A tryptophan sits on a loop of the Mth938 domain-containing protein, just past the end of a strand, offering a broad ring among charged neighbours. Our binder for this site is a nanobody, numbered sequentially along its chain. Nothing here is measured: both the structures and the effects on binding are computed.

Target sequence, possibly one domain of the protein: MASKSSPKILSVEWGSIEIEGVDAGKDFKVFPGGARPWDWSETGTRHQPGIQVADVQELLDKGATTVVLSRGMHLKLHVDASTHEFLEGKNITVHVAETREAVNIYNSLAQDGTLVGGLFHSTC

Starting nanobody: EVQLVESGGGLVQAGESLRLSCAASGSLSGLVLMGWYRQPPGKQREGVAAIDSHGDLDYAESVKGRFAISKANAKNTVYLQMNSLRPEDTAVYYCKVLGKKAKYWGQGTQVTVSS

The two are predicted to dock like this:
Amino acid sequence: MASKSSPKILSVEWGSIEIEGVDAGKDFKVFPGGARPWDWSETGTRHQPGIQVADVQELLDKGATTVVLSRGMHLKLHVDASTHEFLEGKNITVHVAETREAVNIYNSLAQDGTLVGGLFHSTC
Amino acid sequence: EVQLVESGGGLVQAGESLRLSCAASGSLSGLVLMGWYRQPPGKQREGVAAIDSHGDLDYAESVKGRFAISKANAKNTVYLQMNSLRPEDTAVYYCKVLGKKAKYWGQGTQVTVSS
Repeated sequence: MASKSSPKILSVEWGSIEIEGVDAGKDFKVFPGGARPWDWSETGTRHQPGIQVADVQELLDKGATTVVLSRGMHLKLHVDASTHEFLEGKNITVHVAETREAVNIYNSLAQDGTLVGGLFHSTC
Repeated sequence: EVQLVESGGGLVQAGESLRLSCAASGSLSGLVLMGWYRQPPGKQREGVAAIDSHGDLDYAESVKGRFAISKANAKNTVYLQMNSLRPEDTAVYYCKVLGKKAKYWGQGTQVTVSS
């Protein structure tokens, strides 16, 4: 079987995320087979209007069928309405939550073998 | 191998200002973030302000508009300018440096704001 699994998020605190097999960072894209730092300048993302279609595309390209989008630890990161529409149109199951809760949801799905991806923002 | 030297804490009256500084020395590989955290009496340590390797700033909601983090270009030094201080800002303030492979904490500096 050559399927890739979604890595476990080992810890989360304000300003720091640790992911299985990955160097520590502040913000991450996580997907089946790995994770990488999430650099907001790549797409121009800001807290408002929030997470863009371009931010989630890589998760789907890596095989995610479920996506977890964190809103930051104080709910300041939004999800652009166009991103919701895009994911709905692709029949992707979406979870949106505060970052600590988003990590719990993500890890539960990964443990169950779901091809889960996510965007995690460890500050506000 | 990284050493953090904090300064600037003290006792002040509500409404006054303080400036904290944290100088990092030694070898730091893969800087991710430098920031300030605080532990109020009887509470868990919480994030206050941070600057990442791209220069992006993050603040706790309770300090936005009052506190400003900055970094000196020629030094690995981060500053926290704390204006309009309130009694609830009373805490031990810690500097943190997060690298890709390791994290480092300062010893903490007491900030006490009396009413």

That tryptophan is the target's W14, and the nanobody meets it with Y37 from the framework and A50 and D58 from CDR2. Each swap changes the nanobody and is compared with the working design, the best one so far.

Problem: Y59 in CDR2 only grazes the target's W14 and C124. Could you say whether Y59W is favourable for binding?

Solution: No, it is predicted to be very unfavourable. The complex can no longer be modelled with confidence. The larger ring may be hard to accommodate, though such light contacts do little to explain the loss.

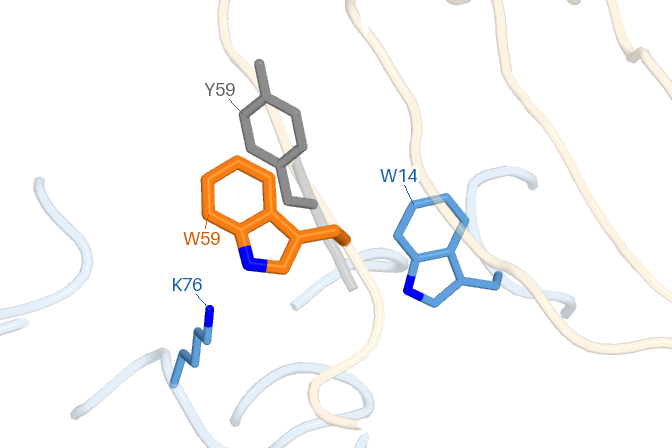
Y59W near the target's W14 and K76, with the old side chain gray, the new one orange and target residues blue. Here and below, any dashes link polar atoms that lie close in one sampled model; the description keeps to bonds found in a majority of the models.

Problem: Would Y59F, which removes just the hydroxyl from that lightly touching tyrosine, compromise the nanobody's hold?

Solution: Yes, the predicted hold is far weaker, again with no reliable placement. Phenylalanine is smaller than tyrosine, so extra bulk cannot be the whole story.

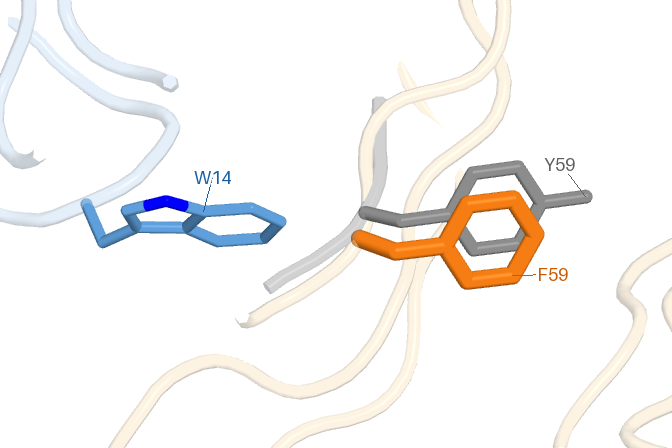
Y59F beside the target's W14.

Problem: Y59H puts a smaller, polar ring at the same edge of W14 and C124. Which way does affinity shift?

Solution: Sharply downward, by prediction. The binding arrangement is uncertain here too, for reasons the contacts don't reveal. We keep the starting design.

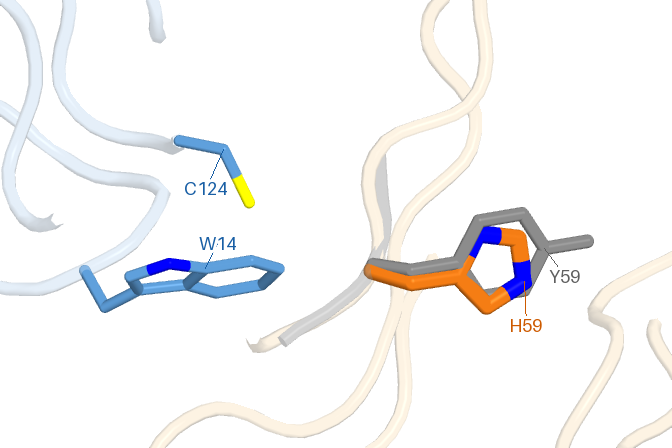
Y59H with the target's W14 and C124.

Problem: D58 in CDR2 rests against the target's W14 and T123, hydrogen bonds to T123 and forms a salt bridge with K26. Is D58H an upgrade?

Solution: Yes, a predicted upgrade, and it becomes the working design. H58 gives up the salt bridge and hydrogen bond but lies against W14, K26 and T123. Elsewhere, the nanobody's R45 pairs with the target's E13 as K103 lets go of it, and the nanobody's E61 reaches the target's H74. A neutral side chain may sit more comfortably beside the tryptophan, since partly burying a carboxylate means stripping away tightly held water.

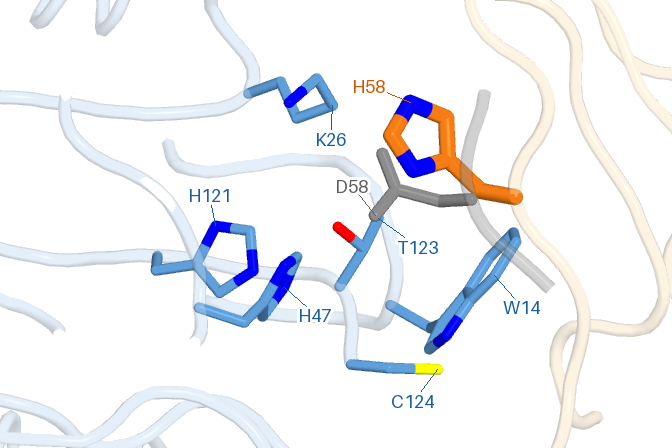
D58H among target residues including W14, K26 and T123.

Problem: K96 in CDR3 makes a salt bridge with the target's E13. How would you rate K96H for affinity: positive, negative or null?

Solution: Negative, the prediction says. H96 makes no lasting contact with the target, and although the nanobody's K103 returns to E13, that does not make up the difference. Histidine is shorter and mostly uncharged, so it is probably a poor partner for the glutamate.

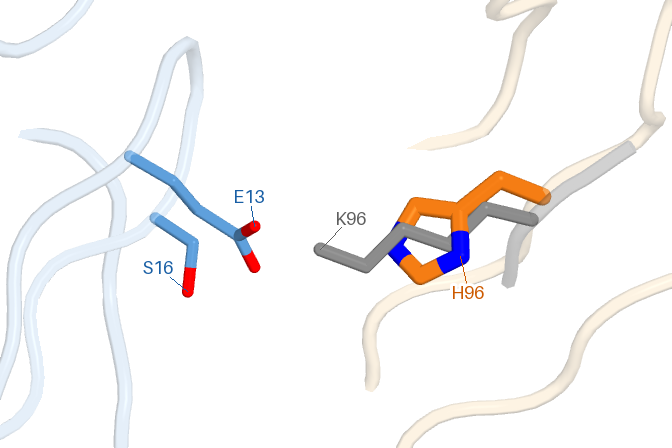
K96H opposite the target's E13 and S16.

Problem: D52 in CDR2 lies against the target's K26 and forms a salt bridge with it. Is D52W a favourable change?

Solution: No, it is computed to be strongly unfavourable, leaving no trustworthy binding arrangement. Tryptophan removes the negative charge and adds considerable bulk. With D58 already gone, K26 presumably loses its remaining acidic partner on the nanobody.

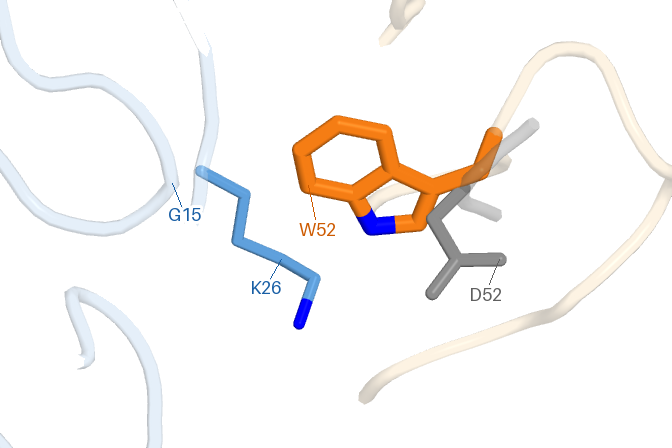
D52W near the target's G15 and K26.

Problem: A50 in CDR2 presses its methyl group against the target's W14. Would A50M loosen the nanobody's grip?

Solution: Yes, severely in the prediction, which finds no convincing fit. Methionine often suits an aromatic neighbour, but it needs room. The small alanine probably leaves the space that W14 occupies.

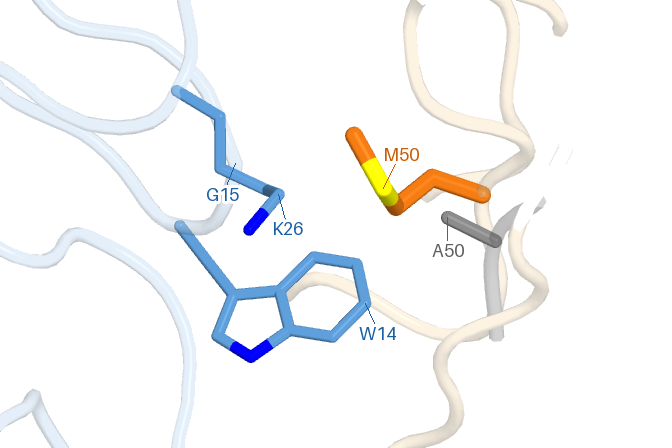
A50M with the target's W14, G15 and K26.

Problem: Y59 still just brushes the target's W14 and C124. In which direction does Y59I move affinity?

Solution: Neither; predicted affinity is about the same, and Y59 stays. I59 makes the same faint contacts, so a ring is not required here. The ring swaps were made alongside D58, however, and this one alongside H58, so side chain shape may not account for the contrast.

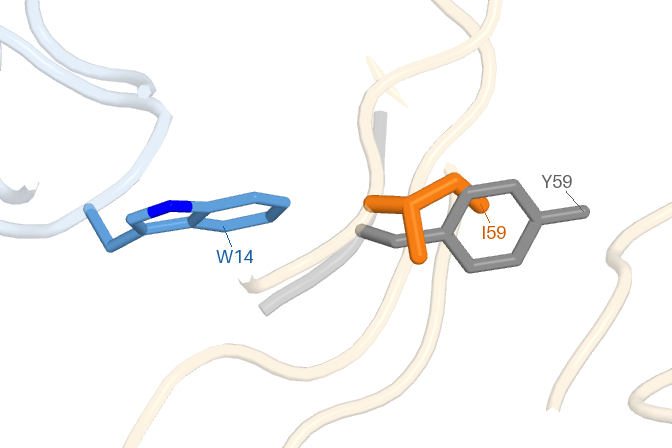
Y59I beside the target's W14.

Problem: L33 in CDR1 sits against the target's G15 and K26. Does L33K improve on the working design?

Solution: No, it is a large predicted downgrade, with no dependable model of the complex. Leucine can cover a glycine backbone and the hydrocarbon stem of a lysine. A lysine in its place would probably bring a positive charge into that snug spot, close to the like charge of K26.

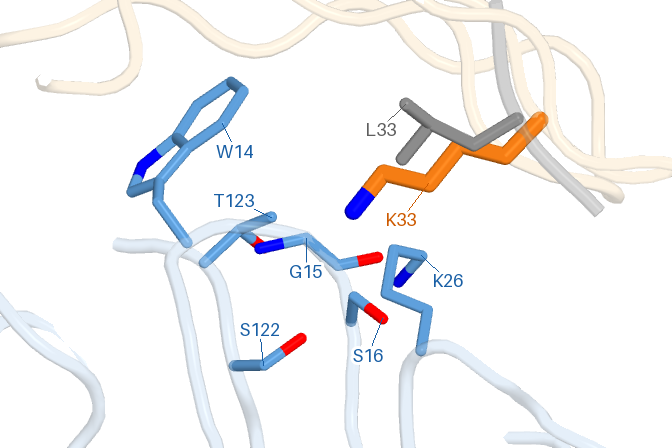
L33K, overlaid on the working design's pose, with target residues including W14, G15 and K26.

Problem: K100 in CDR3 leans on the target's D23 and shares a backbone-to-backbone hydrogen bond with A24. Is K100T positive, negative or null for affinity?

Solution: Most likely null, as modelled, so K100 stays. T100 preserves both interactions. A bond between backbones needs no particular side chain, and the salt bridge to D23 comes from the nanobody's neighbouring K101, which likely makes this charge dispensable.

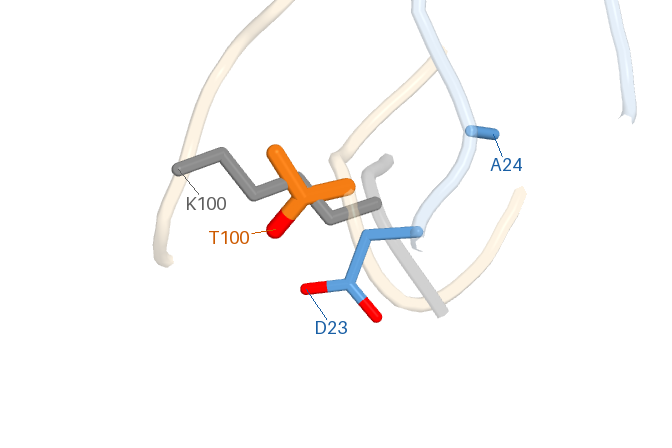
K100T alongside the target's D23 and A24.

Problem: Would you call K96Y, which replaces the lysine paired with the target's E13, favourable for binding?

Solution: No, the computed result is far worse, and the nanobody has no clear placement. Tyrosine has reach and can donate a hydrogen bond, but its rigid, neutral ring seems no substitute for a flexible positive charge.

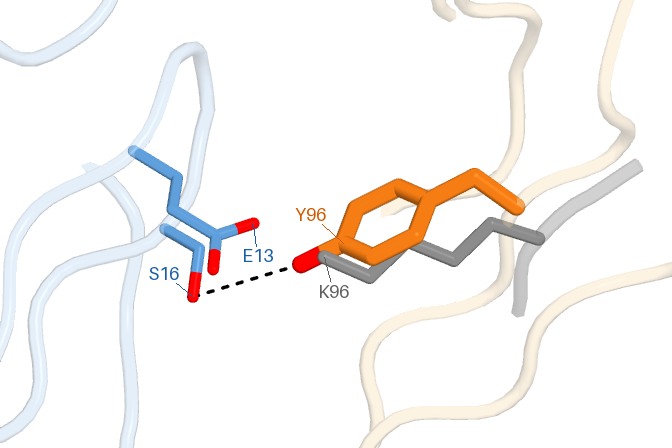
K96Y near the target's E13 and S16.

Problem: K96L exchanges that same salt-bridging lysine for a hydrocarbon side chain. Is the hold likely to suffer?

Solution: Yes, it is expected to suffer badly, with the docking again unresolved. Histidine, tyrosine and leucine differ in shape and polarity, yet all fall short. Their shared lack of a full positive charge for E13 is the simplest explanation.

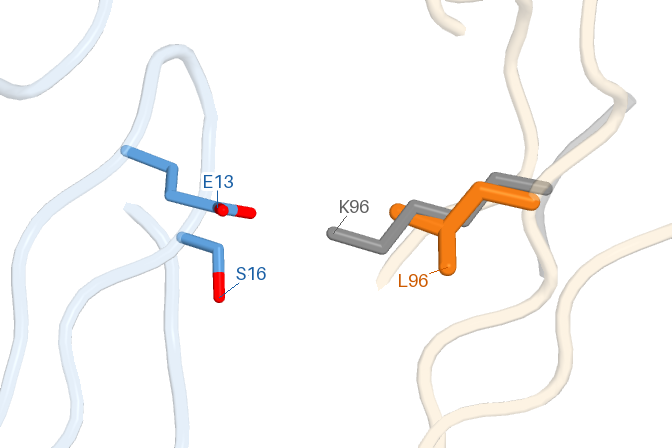
K96L facing the target's E13 and S16.

Problem: L33V shortens the leucine that covers the target's G15 and K26. Does affinity rise, fall or stay level?

Solution: It is predicted to fall steeply, and no credible complex emerges. Valine is hydrophobic too, but it branches nearer the backbone and may not span the gap. Together with L33K, this suggests the position needs both nonpolar character and leucine's reach.

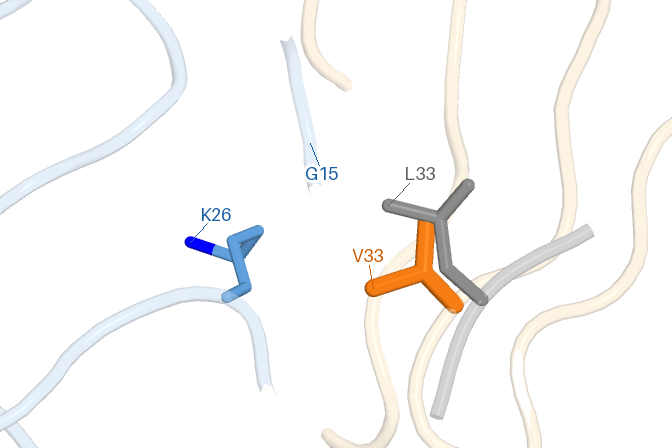
L33V with the target's G15 and K26.

Problem: H58 lies against the target's W14, K26 and T123. Is H58Q a step up from the working design?

Solution: No, it is a predicted sideways move, and we keep H58. Q58 still touches W14 and T123 and restores a hydrogen bond to T123, while the K26 contact and the nanobody's R45 bridge to E13 disappear. Glutamine's matching histidine suggests that the earlier gain owed more to shedding the charge, or lengthening the side chain, than to adding a ring.

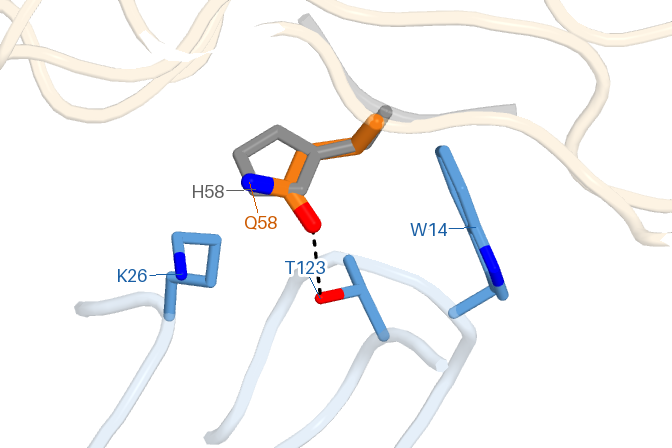
H58Q among the target's W14, K26 and T123.

Problem: V32 in CDR1 nestles against the target's G25. What rating does V32I get for affinity?

Solution: A negative one in the prediction. I32 still touches G25 and finds no new partner, so the contacts give no clear cause. Glycine lets neighbours approach its backbone closely, and one more carbon may crowd that fit.

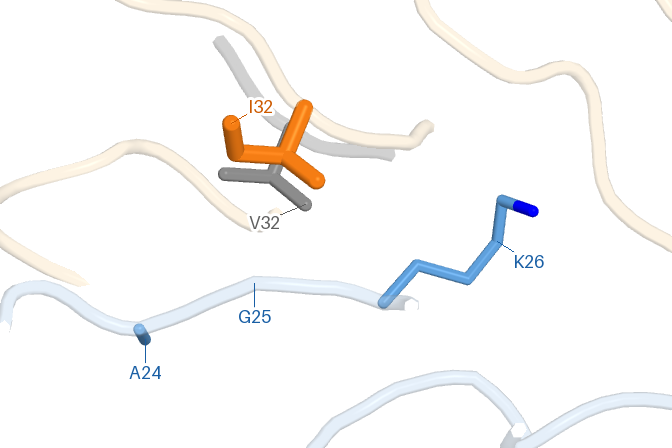
V32I by the target's A24, G25 and K26.

Problem: G99 in CDR3 makes only glancing contact with the target's A24. Is G99L favourable for binding?

Solution: Yes, it is predicted to be favourable, and L99 joins H58 in the working design. The leucine hardly touches A24 either, so direct contact doesn't explain the gain. Replacing a flexible glycine may steady the loop between the nanobody's L98, which rests on the target's S16, and K100, which bonds to A24.

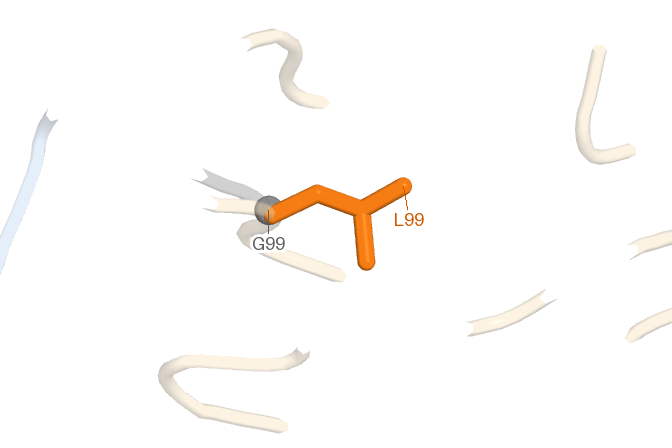
G99L on the nanobody, with no target residue close enough to be drawn.

Problem: D52R reverses the charge of the aspartate that pairs with the target's K26. Would that compromise the hold?

Solution: Yes, the modelled hold is far poorer, with no settled position for the nanobody. Arginine would face K26 with a like charge. Both it and tryptophan are also much larger than aspartate, so the position probably wants a small acid, though these swaps cannot separate size from charge.

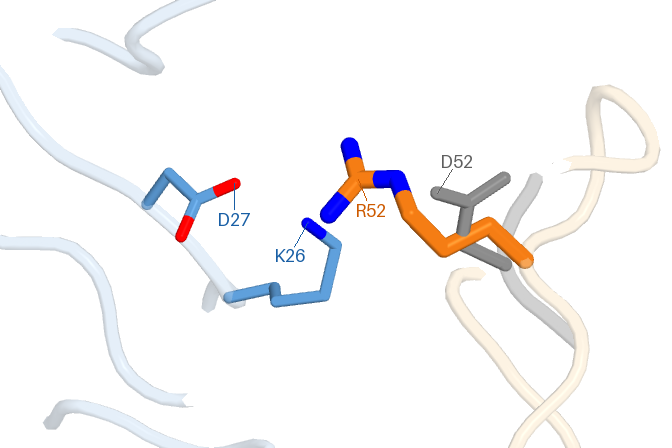
D52R, overlaid on the working design's pose, with the target's K26 and D27.

Problem: Y59L places leucine where tyrosine skims the target's W14 and C124. Which way does affinity go?

Solution: Predicted affinity hardly moves, and Y59 remains. Like isoleucine, L59 keeps only marginal contact with those residues. With H58 present, the position appears to tolerate branched hydrocarbons without gaining from them.

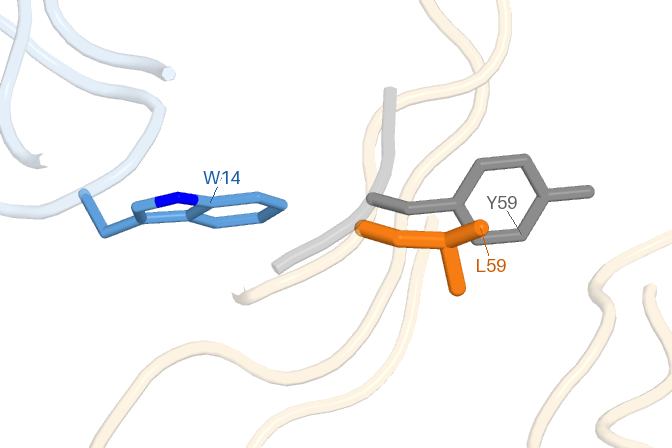
Y59L next to the target's W14.

The best design overall is D58H+G99L, predicted to bind far better than the start, with a moderately confident interface.

Final nanobody: EVQLVESGGGLVQAGESLRLSCAASGSLSGLVLMGWYRQPPGKQREGVAAIDSHGDLHYAESVKGRFAISKANAKNTVYLQMNSLRPEDTAVYYCKVLLKKAKYWGQGTQVTVSS

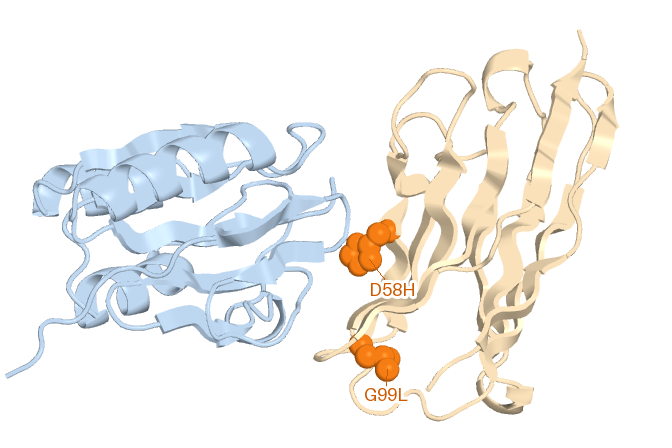
The final complex, with the target pale blue, the nanobody pale orange and the changed side chains as orange spheres.

What does this target want? The predictions favour a close fit around its W14, with a small alanine at binder position 50 and a neutral, polar histidine or glutamine at 58. The binder's Y37, never swapped, also touches W14 and hydrogen bonds to its backbone. Along the target's G15, G25 and K26, the preferred binder residues are leucine at 33 and valine at 32.

The predictions also favour specific charge pairs: the binder's D52 with the target's K26, and its K96 with E13. In the final model, the binder's E61, K101 and K103 pair with the target's K76, D23 and E18 respectively, though their importance is untested. Leucine is preferred to glycine at binder position 99, while 100 works through its backbone and accepts threonine.

On this evidence, avoid adding bulk at binder positions 32, 50 and 52, shortening or charging 33, and giving up the charges at 52 and 96. At 59, tyrosine, isoleucine and leucine look comparable, while the other rings fare badly in the starting design.